Designing a minibinder against a Gordonibacter helix-turn-helix regulator

The target is a helix-turn-helix transcriptional regulator from Gordonibacter, possibly just one domain of it.

Target sequence: MPAKPGAESKRVDTPWRRTCRTIAELYKLSPRETEIFFLIAKGRNAEYVQQKLVISMHTAKTHIANIYHKLGVHSSQEMLSLIETFREEDIKSHEQD

Starting minibinder, 81 residues: SSRRRNRRNYRRLRRLYRRLRRAVANRAPLSEVRRLWNEIFRVAQLVPAGDPEGQEIAAEGDEAIDAGQNYKDRLIREALA

Folding the sequences together gives this model.
Amino acid sequence: MPAKPGAESKRVDTPWRRTCRTIAELYKLSPRETEIFFLIAKGRNAEYVQQKLVISMHTAKTHIANIYHKLGVHSSQEMLSLIETFREEDIKSHEQD
Amino acid sequence: SSRRRNRRNYRRLRRLYRRLRRAVANRAPLSEVRRLWNEIFRVAQLVPAGDPEGQEIAAEGDEAIDAGQNYKDRLIREALA
């Protein structure tokens, strides 16, 4: 069987996904937490995460809670605000350069 | 029931995606686009997107969300210029 291509390494991140990756690296999310962060950052809920990653609801909710704790946020709205702040700062950096 | 609530939230989310696409097409101000974006995000949290209908709505929404984000970025750049 041919090896599966490295789709993530060859796919160009959207600006939103790039911002999420920067946040994940800065706040030291694990690889699994990063994968889940990409999903919830697009508004996916725990049920979507459970089914997409084939894990239990408990495990999905635990990962999401750990992500929130590491980011220092207490709700999905606070998480969205954090991402938007990083996105705006990224835009300002590139525009001013 | 939860099924009835879910179907209402599916319809609401689809309507919000359409409104976001129209707001981008009509060059709506940043405040309106941000309001729609935040509401989409909030309503999406209420939708169990794991079933076939939820997956279909998620796929419909991805393009609208990306277009909305690109448009927000453009407006921010224009405000800095």

The site is mostly helical. At one end, target residues K42 to Y48 run through a short loop made of G43, R44 and N45. The rest includes the target's W16 and a helical stretch bearing Q77, L80, E84, R87, E88, I91 and K92. The binder faces this surface with its second and third helices and the loop between them.

All structures and outcomes here are computer predictions of binding, and none has been measured. Each trial is made from the best design so far, called the baseline, and compared with it.

Trial 1 makes A44->D in the binder's second helix, where alanine rests against the target's G43. The change is computed to be unfavorable, and the baseline stays. The variant has no reliable modelled position on the target. A glycine lets a neighbor come very close to the backbone, so there is probably little room here for a larger, charged side chain.

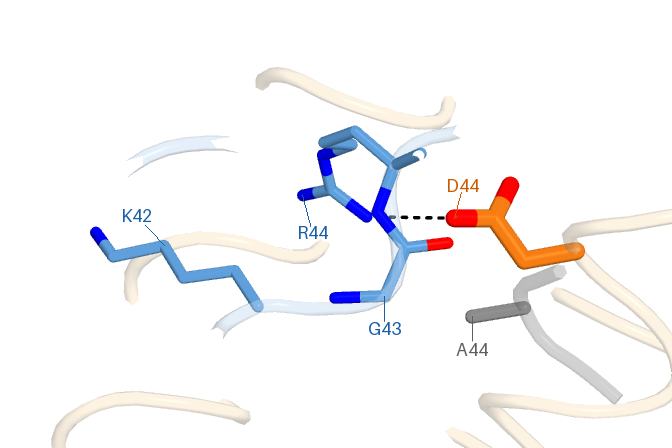
The binder's A44->D beside target K42, G43 and R44, with the old side chain gray, the new one orange and target residues blue. Each close-up shows one of several predicted models, with close polar atoms joined by dashes; the text follows the consensus of the predictions, so the two can differ.

Trial 2 combines P48->V in the binder's loop with I76->N in its third helix. The proline grazes target N45 and E47, while the isoleucine lies against target E88 and I91. The pair is computed to be unfavorable and is dropped. No dependable complex emerges. A polar asparagine could spoil the packing on I91, or losing proline could loosen the loop, and this trial cannot separate the two.

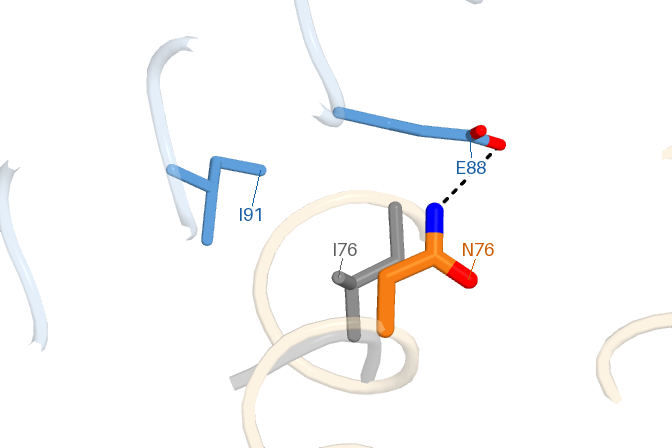
The binder's I76->N with target E88 and I91.

Trial 3 is A49->W, at a binder loop position that touches target Y48. This is computed to be favorable and becomes the baseline. Tryptophan keeps the Y48 contact and also reaches target R44 and N45, so its broad ring probably covers surface that a methyl group leaves open.

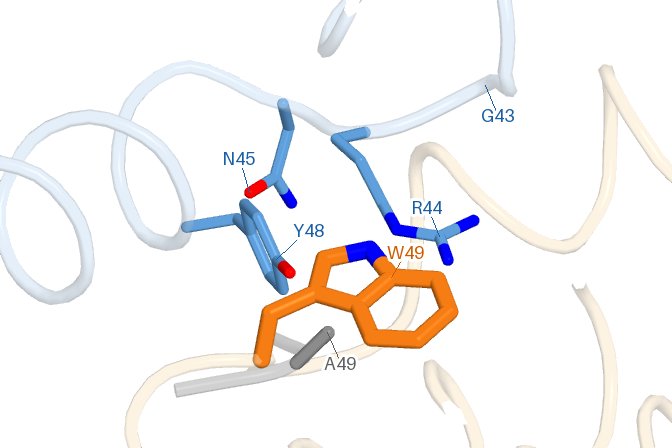
The binder's A49->W with target G43, R44, N45 and Y48.

Trial 4 makes D66->M and L80->M in the binder's third helix. In this baseline the aspartate has no consistent partner, and the leucine touches target K92. The computed effect is neutral, so neither is kept. Binder M66 meets target T14, and binder M80 touches target I91 as well as K92. Extra contact from flexible side chains apparently need not bring a gain.

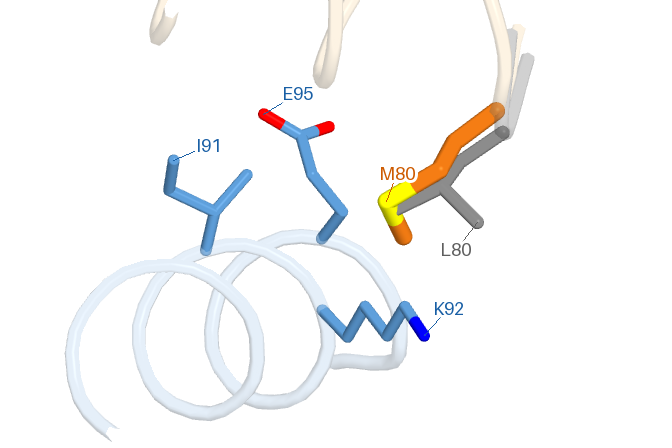
The binder's L80->M with target I91, K92 and E95.

Trial 5 pairs W37->L in the second helix with K72->M in the third. The tryptophan sits against target L80, and the lysine forms a salt bridge with target E84. Together the changes are computed to be unfavorable, and the baseline holds. Leucine finds no lasting contact, while methionine touches E84 but cannot pair with its charge. Either loss could be responsible.

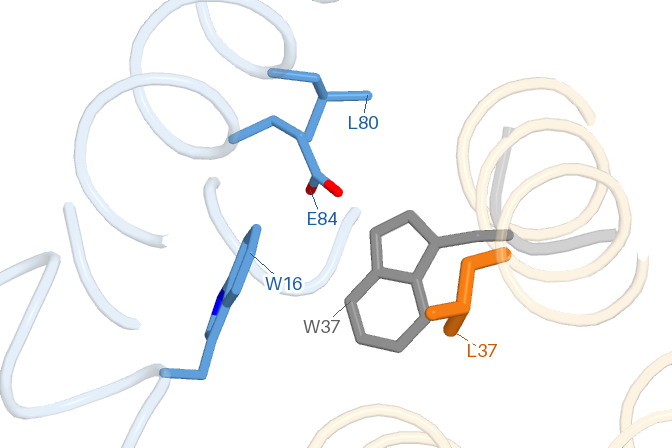
The binder's W37->L with target W16, L80 and E84.

Trial 6 makes D73->N and R77->M in the third helix. The aspartate forms a salt bridge with target R87 and touches target I91, which the arginine only brushes. The result is computed to be strongly unfavorable and is set aside. The binder can no longer be placed with confidence. Losing the negative charge opposite R87 is a plausible cause, although the second change may contribute.

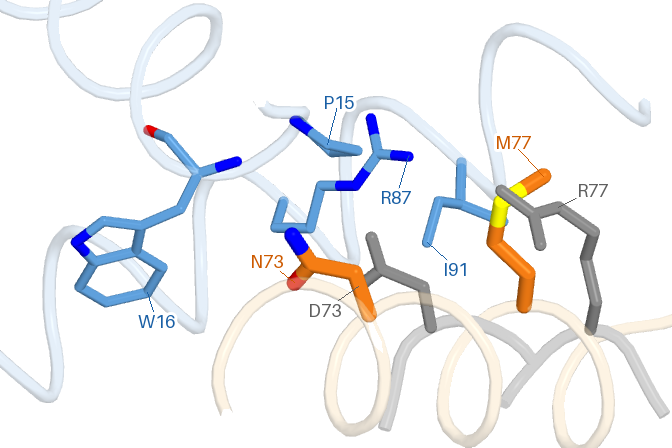
The binder's D73->N and R77->M with target P15, W16, R87 and I91.

Trial 7 is R34->E in the second helix, where arginine forms salt bridges with target E84 and E88. The reversal is computed to be unfavorable and is not kept. The new glutamate sits near the like charge of E88, and binder I76 loses its contact with that residue. Binder Q69 gains hydrogen bonds to target R87, but these seem not to make up for turning attraction into repulsion.

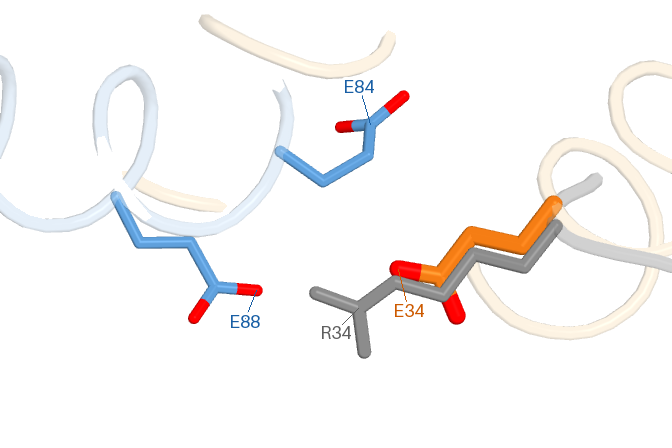
The binder's R34->E with target E84 and E88.

Trial 8 makes Q55->F in the third helix, where glutamine only skims target Y48 and Q51. It is computed to be neutral, leaving the baseline in place. Phenylalanine does settle against Y48, but binder W49 already touches that tyrosine, and a second ring may have little to add.

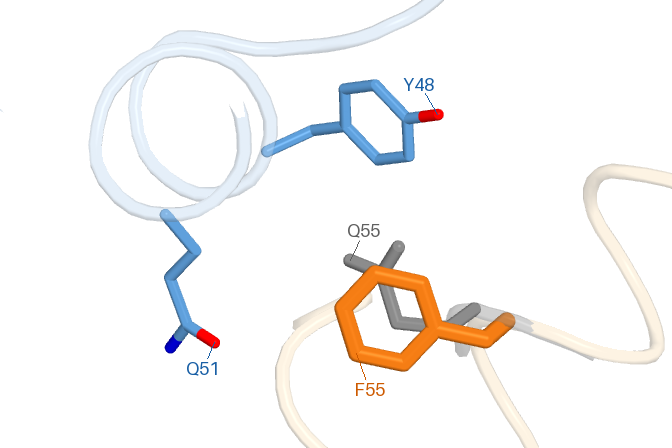
The binder's Q55->F with target Y48 and Q51.

Trial 9, W49->H, replaces the loop tryptophan that lies across target R44, N45 and Y48. The change is computed to be unfavorable, so tryptophan stays. Histidine reaches only Y48, as alanine did, though binder W37 picks up a contact with target K42. All three residues tried at position 49 fit the idea that the ring must be large enough to reach the target's loop.

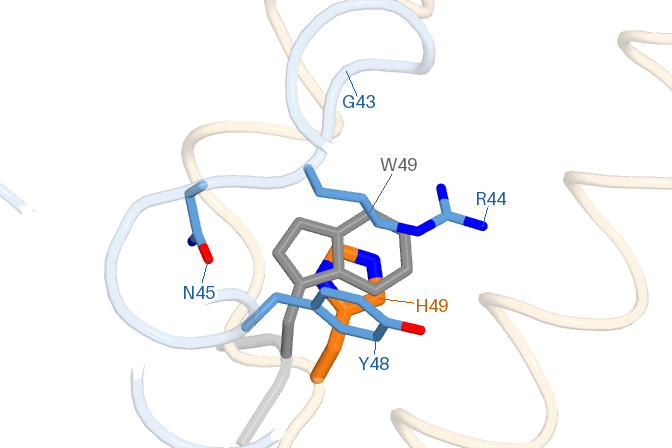
The binder's W49->H with target G43, R44, N45 and Y48.

Trial 10 is F41->A in the second helix. The phenylalanine nestles among target A41, K42, G43 and L80. Alanine here is computed to be unfavorable and is dropped, with no trustworthy arrangement of the complex to inspect. The ring spans two segments of the target, and removing it probably leaves a gap in the middle of the interface.

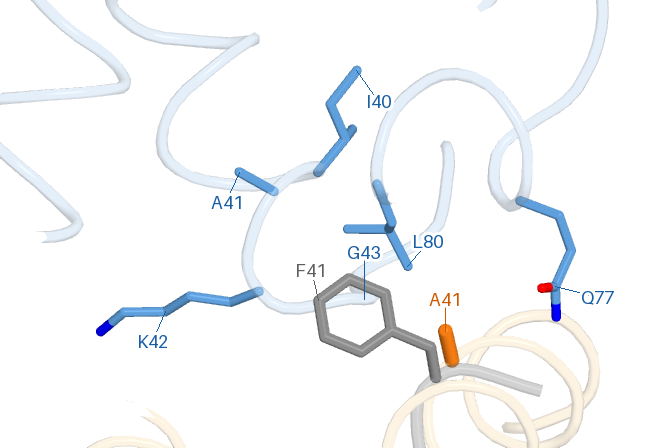
The binder's F41->A with target I40, A41, K42, G43, Q77 and L80.

Trial 11 makes W37->M, again replacing the tryptophan next to target L80. The computed result is about even, and the baseline is unchanged. Methionine hardly reaches L80. Elsewhere, binder R77 gains a salt bridge to target E95, and binder Q45 loses its hydrogen bond to the backbone of target G43. Tryptophan thus seems dispensable in this baseline, which suggests that trial 5 suffered from K72->M or from leucine's particular shape.

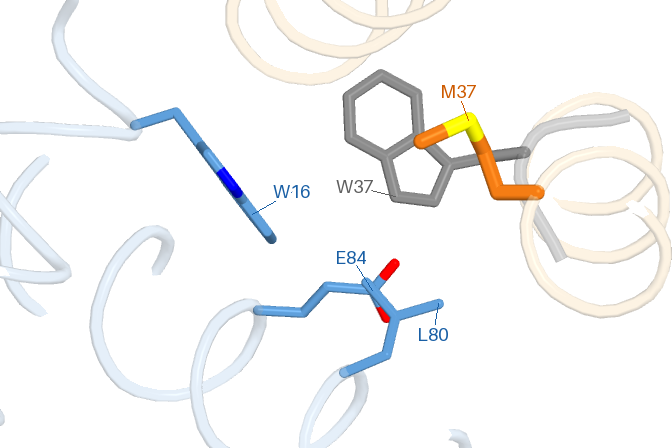
The binder's W37->M with target W16, L80 and E84.

Trial 12 is N38->K in the second helix, where asparagine makes glancing contact with target Q77 and L80. Lysine is computed to be favorable and joins W49 in the baseline. It forms a hydrogen bond with Q77 that involves the backbone, and may help seat this helix against the target.

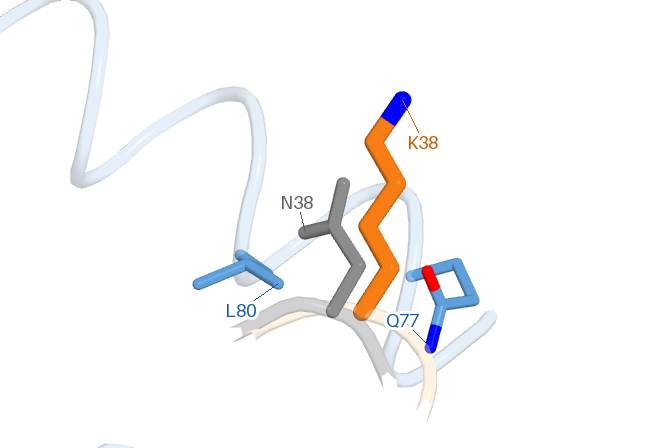
The binder's N38->K with target Q77 and L80.

Trial 13 combines P48->T in the loop with K72->Y in the third helix. The proline lightly touches target E47, and the lysine pairs with target E84. The combination is computed to be strongly favorable, and both changes are carried forward. Tyrosine lies against target W16, E84 and E88 and hydrogen bonds to E88, while binder W37 also comes against W16. Threonine still only grazes E47, but its neighbor W49 gains hydrogen bonds with target N45 and E47. Wider packing by tyrosine and a better seated loop could both contribute, so neither change can take the credit alone.

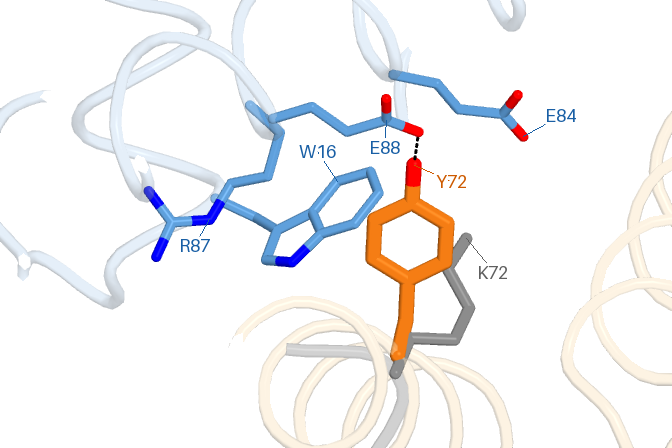
The binder's K72->Y with target W16, E84, R87 and E88.

Trial 14 makes Y72->F and I76->H in the third helix. The tyrosine has the contacts just described, and the isoleucine rests on target E88 and I91. This pair is computed to be strongly unfavorable and is discarded. Phenylalanine, lacking a hydroxyl, makes no hydrogen bond to E88 and shifts from target W16 and E84 toward R87 and I91. Histidine keeps only I91. Binder W37, Q69 and D73 all lose interactions with W16. The hydroxyl may hold this cluster in register, but the histidine could also be disturbing it.

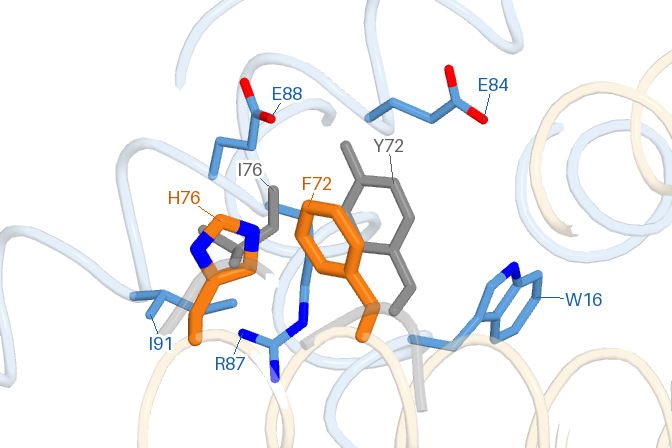
The binder's Y72->F and I76->H with target W16, E84, R87, E88 and I91.

Trial 15 pairs K38->S in the second helix with D73->V in the third. The lysine contacts target Q77, while the aspartate hydrogen bonds to target W16, pairs with R87 and touches I91. The outcome is computed to be strongly unfavorable, and the baseline stands. Serine still hydrogen bonds to Q77, but valine retains only I91. Binder W37 also comes away from target W16 and L80, and binder W49 loses its hydrogen bond to target N45. Together with trial 6, this points toward the aspartate, although neither trial changes it alone.

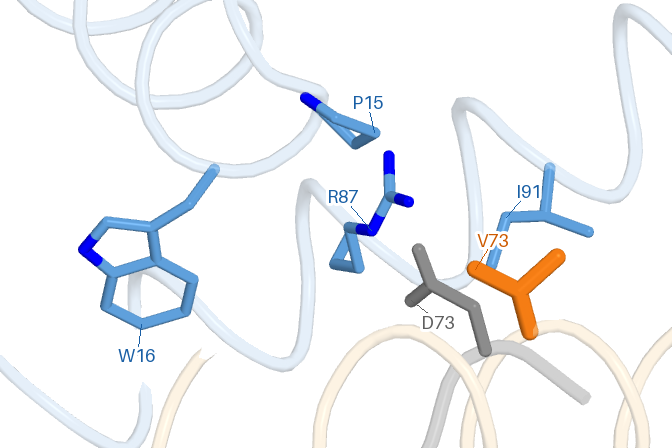
The binder's D73->V with target P15, W16, R87 and I91.

Trial 16 is A58->L in the third helix, where the alanine's backbone hydrogen bonds to target R44. The change is computed to be neutral and is not adopted. Leucine leans on target R44 and Y48, and binder Y72 gains a hydrogen bond to the backbone of target E84. However, binder W49 loses R44, and binder Q45 and G50 lose backbone hydrogen bonds with target N45 and E47. The gains and losses plausibly cancel.

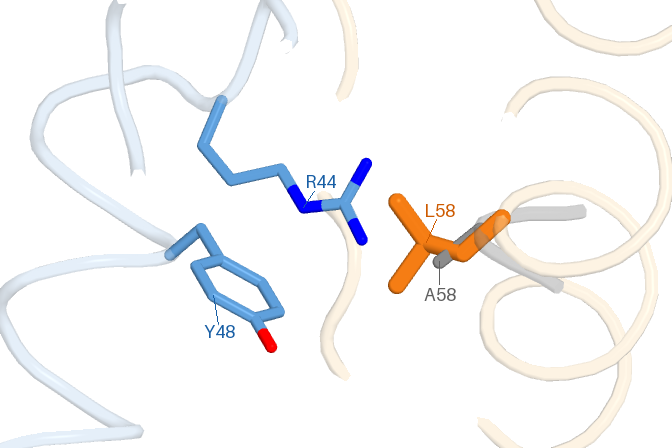
The binder's A58->L with target R44 and Y48.

The best design is the one from trial 13, carrying N38->K, P48->T, A49->W and K72->Y. It is computed to be far more favorable than the start, and its interface is predicted with confidence.

Final sequence: SSRRRNRRNYRRLRRLYRRLRRAVANRAPLSEVRRLWKEIFRVAQLVTWGDPEGQEIAAEGDEAIDAGQNYYDRLIREALA

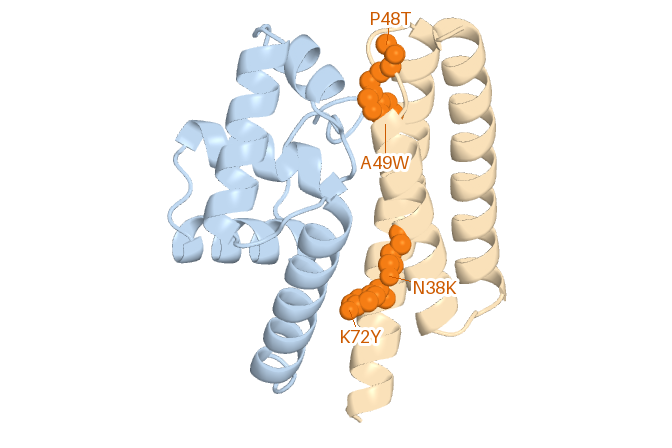
The final complex, with the target pale blue, the binder pale orange and side chains that differ from the start as orange spheres.

Around the target's loop, the predictions favor a binder with a large aromatic ring at 49, phenylalanine at 41 and a small residue at 44. Along the target's helical stretch, they favor a positive charge at binder position 34, facing E84 and E88, and lysine at 38, beside Q77. Paired changes give less direct support to threonine at 48 and to a cluster near target W16, R87 and I91: tyrosine at 72, aspartate at 73 and a hydrophobic isoleucine at 76.

The predictions argue against acidic residues at binder positions 34 and 44, smaller side chains at 41 and 49, and changes that strip that cluster of its hydrogen bonds or charge pairing. Position 37 tolerates methionine, at least before Y72 is present, while the hydrophobic replacements tried at 55, 58, 66 and 80 add contact without improving predicted binding.